Editing a minibinder against BHMT

The target was BHMT, with this sequence: MSSFCAAVSYRNNAKPFVHSQTEEGQKVNEAACDIARQVADEGDALVAGGVSQTPSYLSCKSETEVKKVFQQQLEVFMRKNVDFLIAEYFEHVEEAVWAVEALKASGKPVAATLCIGPEGDLHSVTPGECAVRLVKAGDDRF

The starting design was a 65-residue minibinder: GLRIRLIQSNGVIELIVYLGPPTLDEIRDLRDDLPIEVESDDDDDEELAEIARDVVEALLESFRN

All structures and binding outcomes here were computed by a prediction model, not measured in an assay.

The first trial was D54E, and predicted affinity went up. In the binder's second helix, D54 had hydrogen-bonded to the backbone of target G128. Glutamate kept that bond, added one to target T126 and lay against P127 and G128, so its extra methylene probably gave it useful reach. This variant became the template, the best design so far and the basis for the next edits.

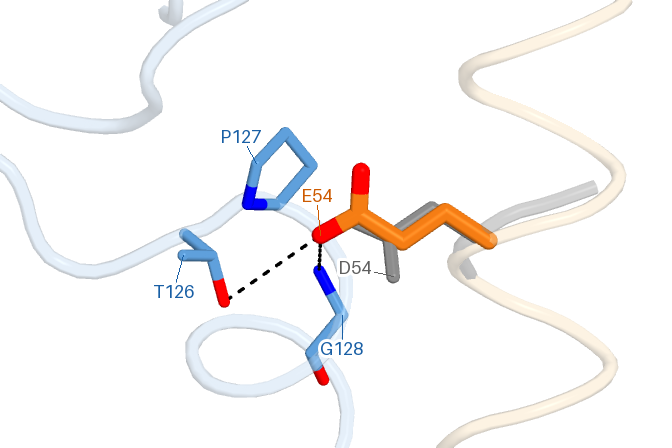
D54E beside target T126, P127 and G128, with the old side chain gray, the new one orange and target residues blue. Here and below, any dashes link polar atoms that lie close in one sampled model; the text goes by what most predictions agree on, which may be fewer bonds.

Introducing D25Y+I27F+E54R+A58F brought a steep decline in predicted binding. In the binder's first helix, D25 had formed a salt bridge with target R141, and I27 had grazed target V135. In the second, E54 and A58 had sat against target G128. The variant could not be placed reliably, so its contacts were unknown. Losing the salt bridge or crowding the helix with bulky side chains could each have contributed.

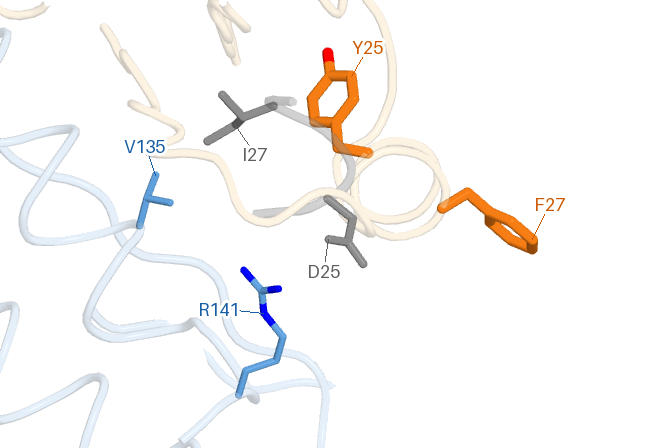
I27F and D25Y near target V135 and R141, with the variant laid onto the template's pose.

P21E+V55I+A58N+R64E appeared to improve binding greatly. In a binder loop, P21 had made no lasting contact, whereas E21 touched target D139 and hydrogen-bonded to the backbone of D140, despite sharing their negative charge. Its neighbor P22 gained contact with target V135 and a backbone hydrogen bond to R141. In the second helix, I55 met target A131 where valine had met P127, N58 stayed against G128, and position 64 remained out of contact. Freeing the loop from a proline may have let it settle onto the target, but no edit was tested alone. All four entered the template.

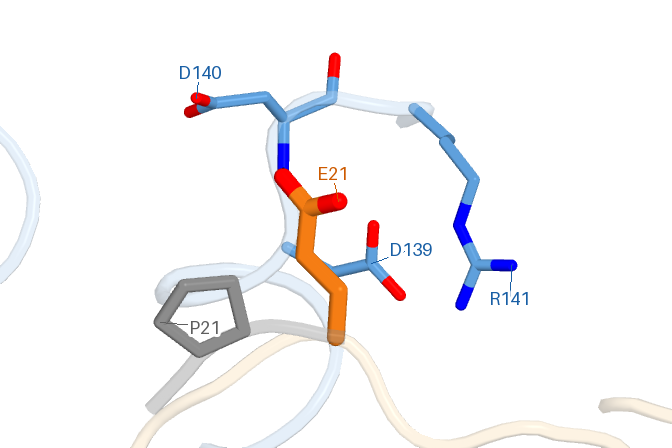
P21E beside target D139, D140 and R141.

With E47R in place, the binder was predicted to underperform the template. E47, in the second helix, had rested against target P118, while arginine found no stable partner. The lost contact was a plausible cause, and the template kept its glutamate.

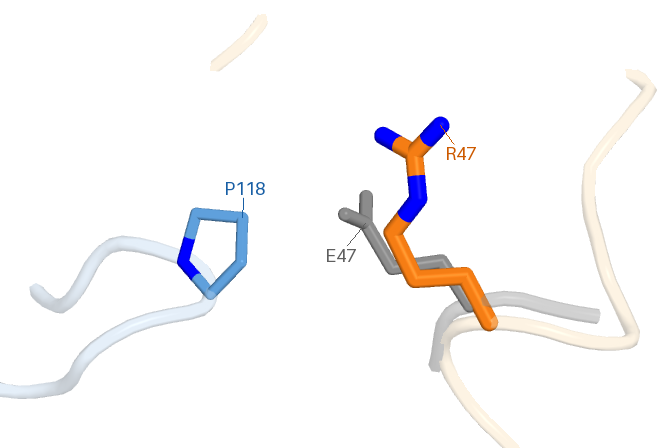
E47R beside target P118.

If L2F+I13S+Y18H+I55T were made, binding would probably be severely compromised. The model found no dependable arrangement for this complex. In the binder's second strand, I13 had lain against target I116 and shared backbone hydrogen bonding with it, while Y18 had covered target A111. I55 had met target A131, and L2 had only brushed V135. Making three contacting side chains smaller and more polar at once probably removed too much hydrophobic surface.

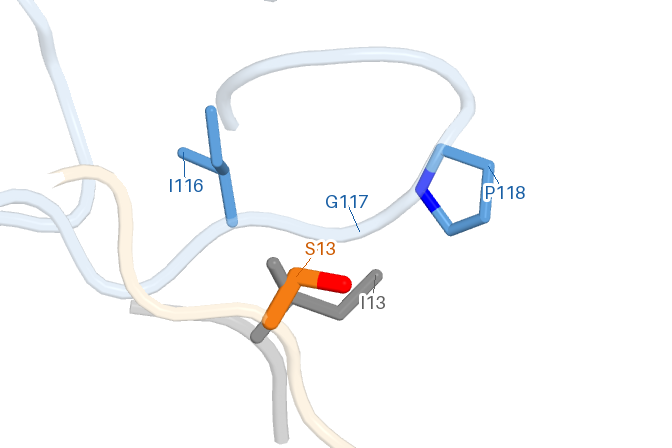
I13S near target I116, G117 and P118.

The binder was next altered by V17I+L59E, and its predicted grip loosened greatly. In the strand, I17 kept valine's backbone bond to target A112 and its contact with L134, and also reached A131 and V135. In the helix, L59 had nestled against target V132 and V135, but glutamate made no lasting contact. The binder shifted, and its E14 left target T113. A charge facing two valines was the likelier culprit, although the larger residue at 17 may also have mattered.

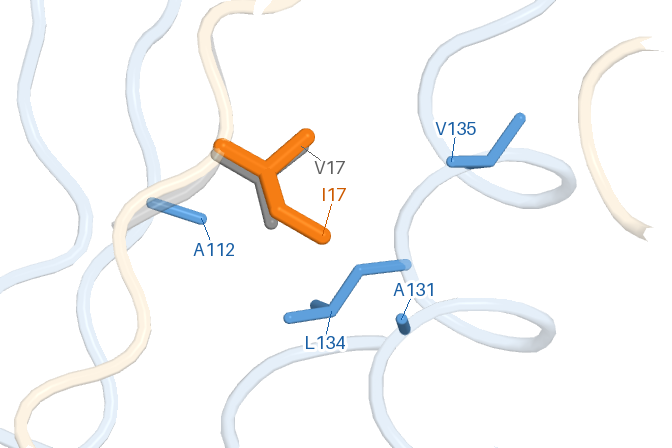
V17I among target A112, A131, L134 and V135.

Predicted affinity for the L59A variant fell sharply, and the model could no longer position the binder with confidence. This edit isolated position 59 without adding a charge. Alanine was presumably too short to reach target V132 and V135, suggesting that the leucine's hydrophobic bulk helped anchor the helix.

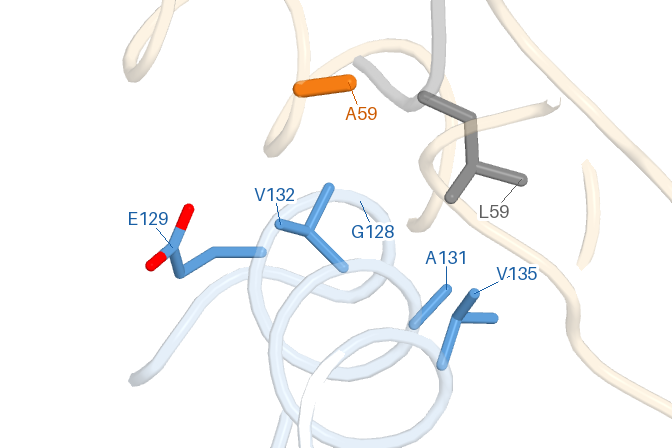
L59A near target G128, E129, A131, V132 and V135, with the variant laid onto the template's pose.

Introducing V17L+E21P+N58S+S62A gave a large drop in modelled binding. L17 kept the contacts with target A112 and L134, and S58 still met target G128. Restoring proline at 21, however, removed the bond to the target's D140 backbone and left only a glancing touch on D139. A62 stayed against target V132 but lacked the hydroxyl with which serine had bonded to K136. Binder Y18 also lost target A111. The missing hydrogen bonds offered a reasonable explanation, without singling out an edit.

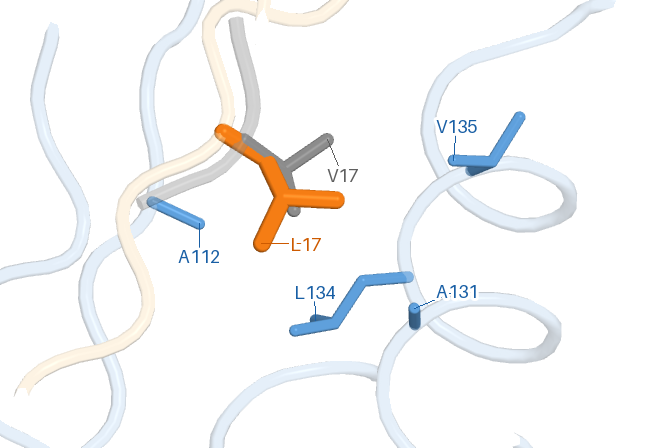
V17L among target A112, A131, L134 and V135.

I16L+L19I+G20Y+E21V appeared to impair binding badly. L16 met target T113 as isoleucine had. Just past the strand, I19 kept its backbone bond to target V110, but its side chain traded V100 and V110 for L134 and V135. Y20 leaned on target P109, while V21 lost the glutamate's contacts with D139 and D140. Branching close to the backbone at 19 and 21 may have suited this loop poorly, as might replacing its flexible glycine.

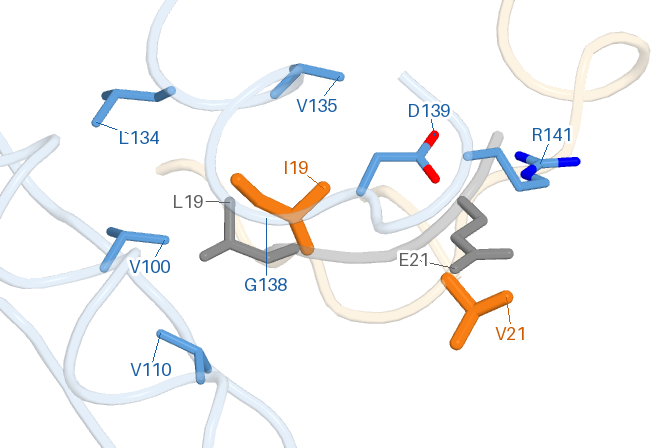
L19I and E21V with target V100, V110, L134, V135, G138, D139 and R141.

With F63M in place, the binder was predicted to fall far short of the template. Near the end of the second helix, F63 had lain against target V135, K136 and F142. Methionine held none of these, and binder E21 also lost its contact with target D139 and its bond to D140. Hydrophobicity alone was apparently insufficient at a site that seemed to suit a broad, rigid ring.

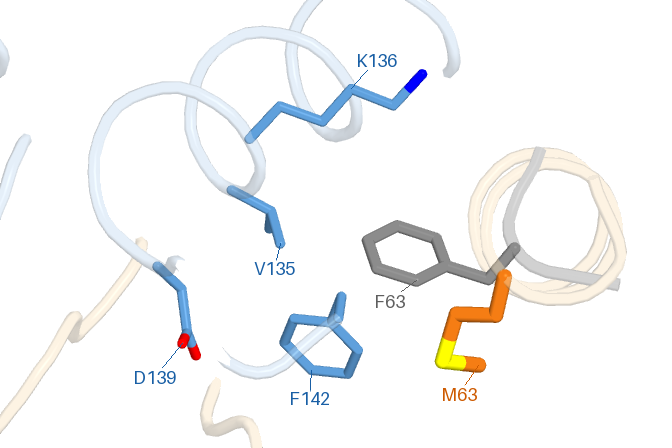
F63M near target V135, K136, D139 and F142.

If I16V were made, binding would probably be about unchanged. Both side chains touched target T113, and both are beta-branched residues well suited to a strand, so isoleucine's extra carbon seemed to add little. The template kept I16.

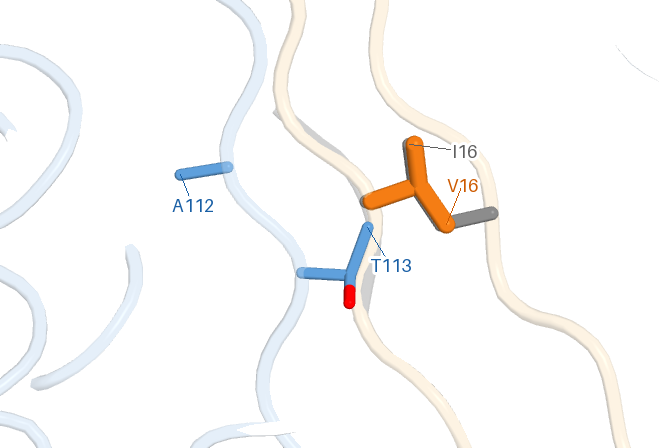
I16V beside target A112 and T113.

The binder was then altered by V17A+E50R, which tightened its predicted grip. A17 gave up contact with target L134 but kept the backbone bond to A112. In the helix, E50 had had no regular partner, whereas R50 hydrogen-bonded to the backbone of target P118. Binder I13 also gained P118, L2 gained V135, and E21 exchanged its bond to D140 for contact with R141. Arginine's reach may have helped, or the smaller alanine may have let the binder settle; the trial could not separate them. Both edits joined the template.

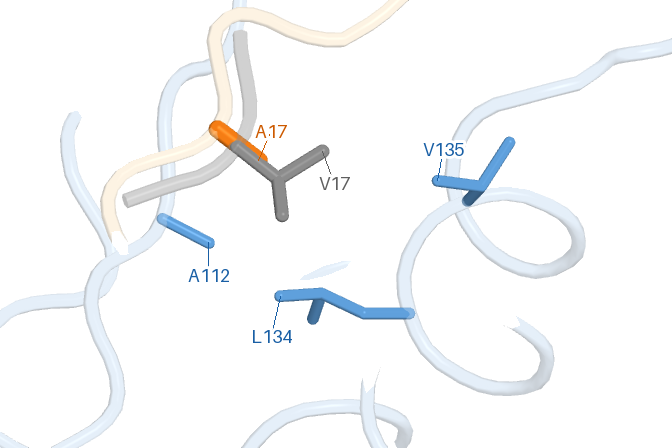
V17A beside target A112, L134 and V135.

Predicted affinity for the I13L+L59I variant went down steeply. L13 kept its backbone bond and contact with target I116 but lost P118. I59 only skimmed target A131, V132 and V135, where leucine had sat firmly against the two valines. Each edit merely moved a branch within the side chain, so shape apparently mattered at one or both positions.

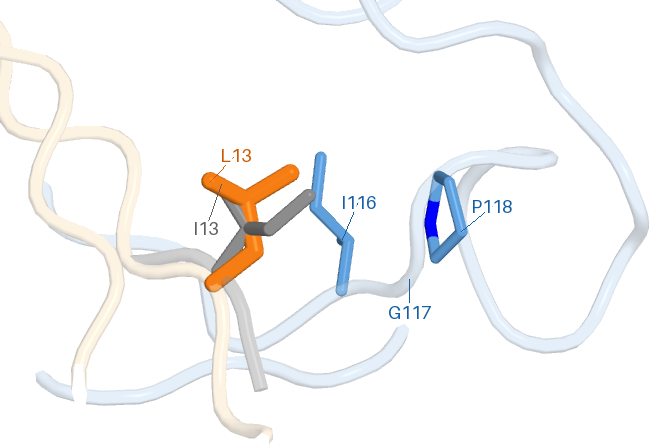
I13L near target I116, G117 and P118.

Introducing I55Y caused a large decline in predicted binding and left the binder's placement uncertain. Isoleucine had fitted against the small A131 in the target's helix. Valine and isoleucine had both been accommodated at 55, so the much larger tyrosine probably lacked room between the two helices.

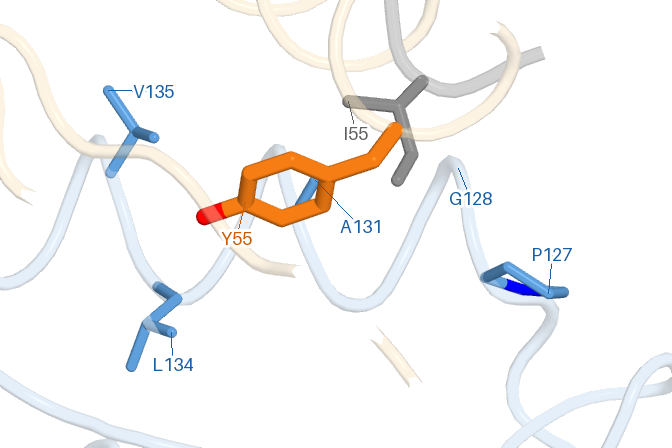
I55Y near target P127, G128, A131, L134 and V135, with the variant laid onto the template's pose.

L15E appeared to weaken binding greatly. L15 had tied the binder's strand to target L114 through the backbone while its side chain met A131. Glutamate made only faint contact with target T113 and L114, and neighboring E14 lost its hydrogen bond to T113. Burying a carboxylate among nonpolar groups is costly, which may explain why this stretch of strand came loose.

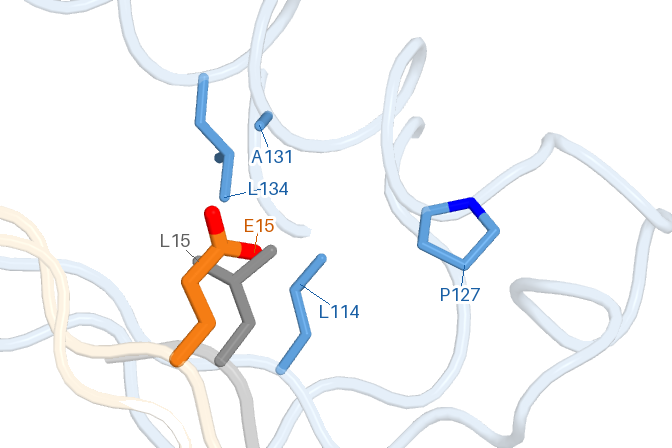
L15E near target L114, P127, A131 and L134.

With L19I+L59F in place, the binder was expected to bind far worse than the template, and no trustworthy complex emerged. L19 had touched target V100, V110 and G138, and L59 had touched V132 and V135. Both replacements were hydrophobic, so a poor fit was the likely problem, although either could have been responsible.

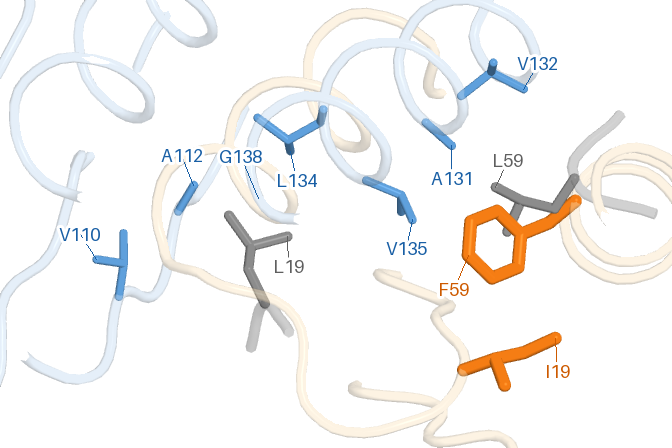
L19I and L59F with target V110, A112, A131, V132, L134, V135 and G138, with the variant laid onto the template's pose.

If E14D+A17R+G20Q+L59D were made, binding would probably be heavily compromised. The model could not settle on a placement. The edits shortened the side chain that had bonded to target T113, enlarged the loop glycine beside target G138, and put charges at 17 and 59, both near the hydrophobic face of the target's helix. Given L59A, losing the leucine might alone have sufficed.

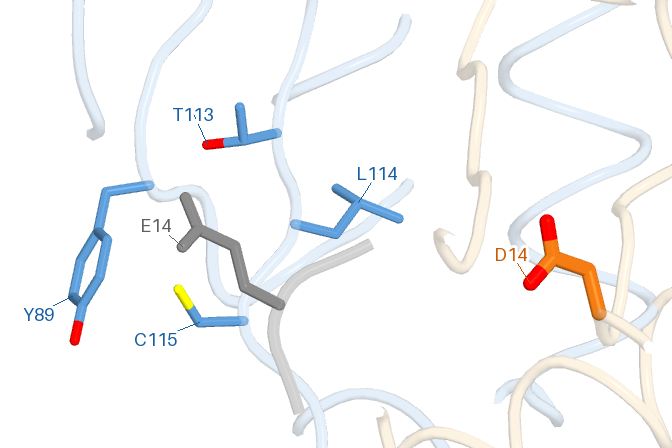
E14D near target Y89, T113, L114 and C115, with the variant laid onto the template's pose.

The binder was altered by E14T+I51F, and its predicted grip slackened considerably. T14 lost glutamate's hydrogen bond to target T113 and only grazed Y89, T113 and L114. In the helix, F51 kept isoleucine's contacts with target P118 and P127 and added I116 and G117. Meanwhile, binder I13 lost its side-chain contacts with I116 and P118, and R50 lost its bond to P118. The ring may have gained its contacts by displacing its neighbors, though the shorter residue at 14 could also have hurt.

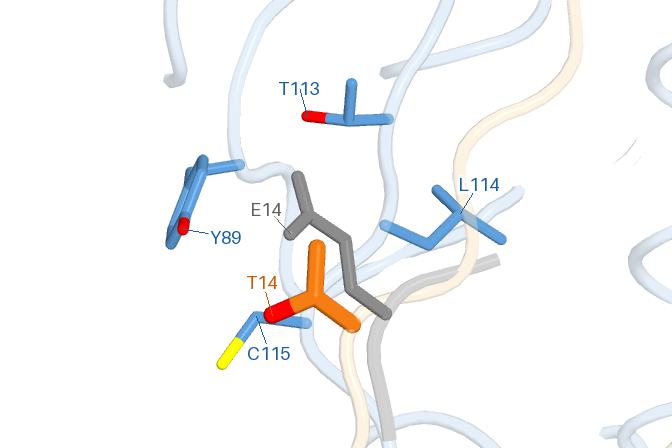
E14T near target Y89, T113, L114 and C115.

Predicted affinity for the G20H+F63I variant dropped sharply. Glycine had lightly touched target V135, G138 and D139, whereas H20 turned to P109, and neighboring L19 lost G138. I63 barely reached target F142 and lost V135 and K136. This echoed F63M, although the altered loop may have shared the blame.

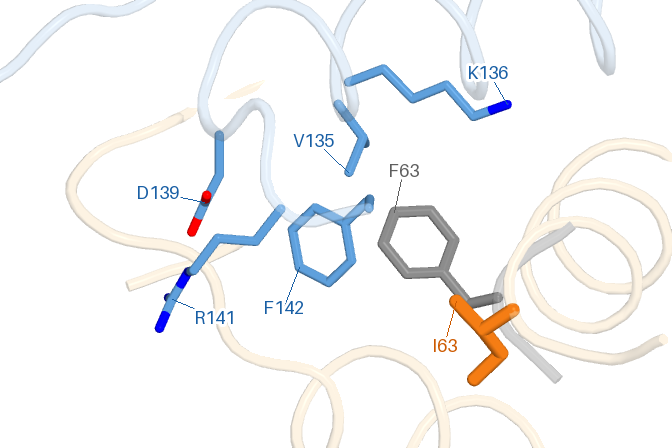
F63I near target V135, K136, D139, R141 and F142.

The best design overall was the template reached with V17A+E50R. It carried V17A+P21E+E50R+D54E+V55I+A58N+R64E, had a confidently modelled interface, and was predicted to bind far better than the starting design.

Its sequence was: GLRIRLIQSNGVIELIAYLGEPTLDEIRDLRDDLPIEVESDDDDDEELARIAREIVENLLESFEN

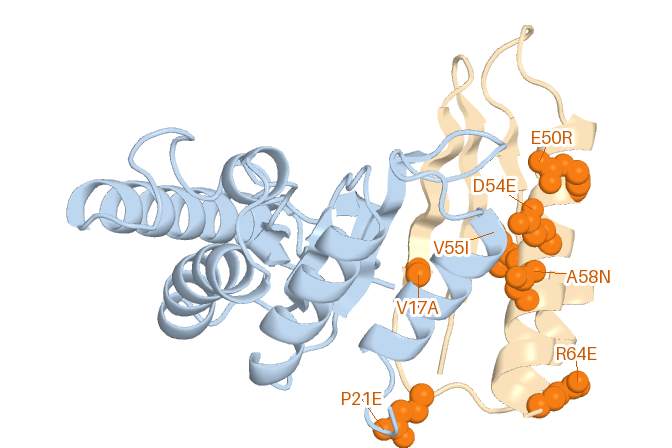
The whole final complex, with the target pale blue, the binder pale orange and the side chains that differ from the start shown as orange spheres.

Against this target, the predictions favored a binder whose strand paired through backbone bonds from positions 13, 15, 17 and 19 to target I116, L114, A112 and V110, with a helix covering the target from P127 to K136. The clearest side-chain preferences, each tested alone, were leucine at 15 against target A131, leucine at 59 against V132 and V135, phenylalanine at 63 against V135, K136 and F142, and a compact hydrophobic residue such as isoleucine at 55. Isoleucine at 13 and 51, leucine at 19, glycine at 20 and alanine at 17 belonged to the preferred design, but their alternatives came only in combinations. Position 16 accepted isoleucine or valine.

Around that core, the predictions favored long polar side chains: glutamate at 54 by target G128 and at 47 by P118 and, less certainly, glutamate at 14 by T113, glutamate at 21 by D139 and R141, and arginine at 50 reaching the P118 backbone. Serine at 62 supplied a hydrogen bond to target K136. The predictions disfavored charges in the hydrophobic core, a large ring at 55, and shrinking or reshaping the anchors at 59 and 63, even with another hydrophobic residue.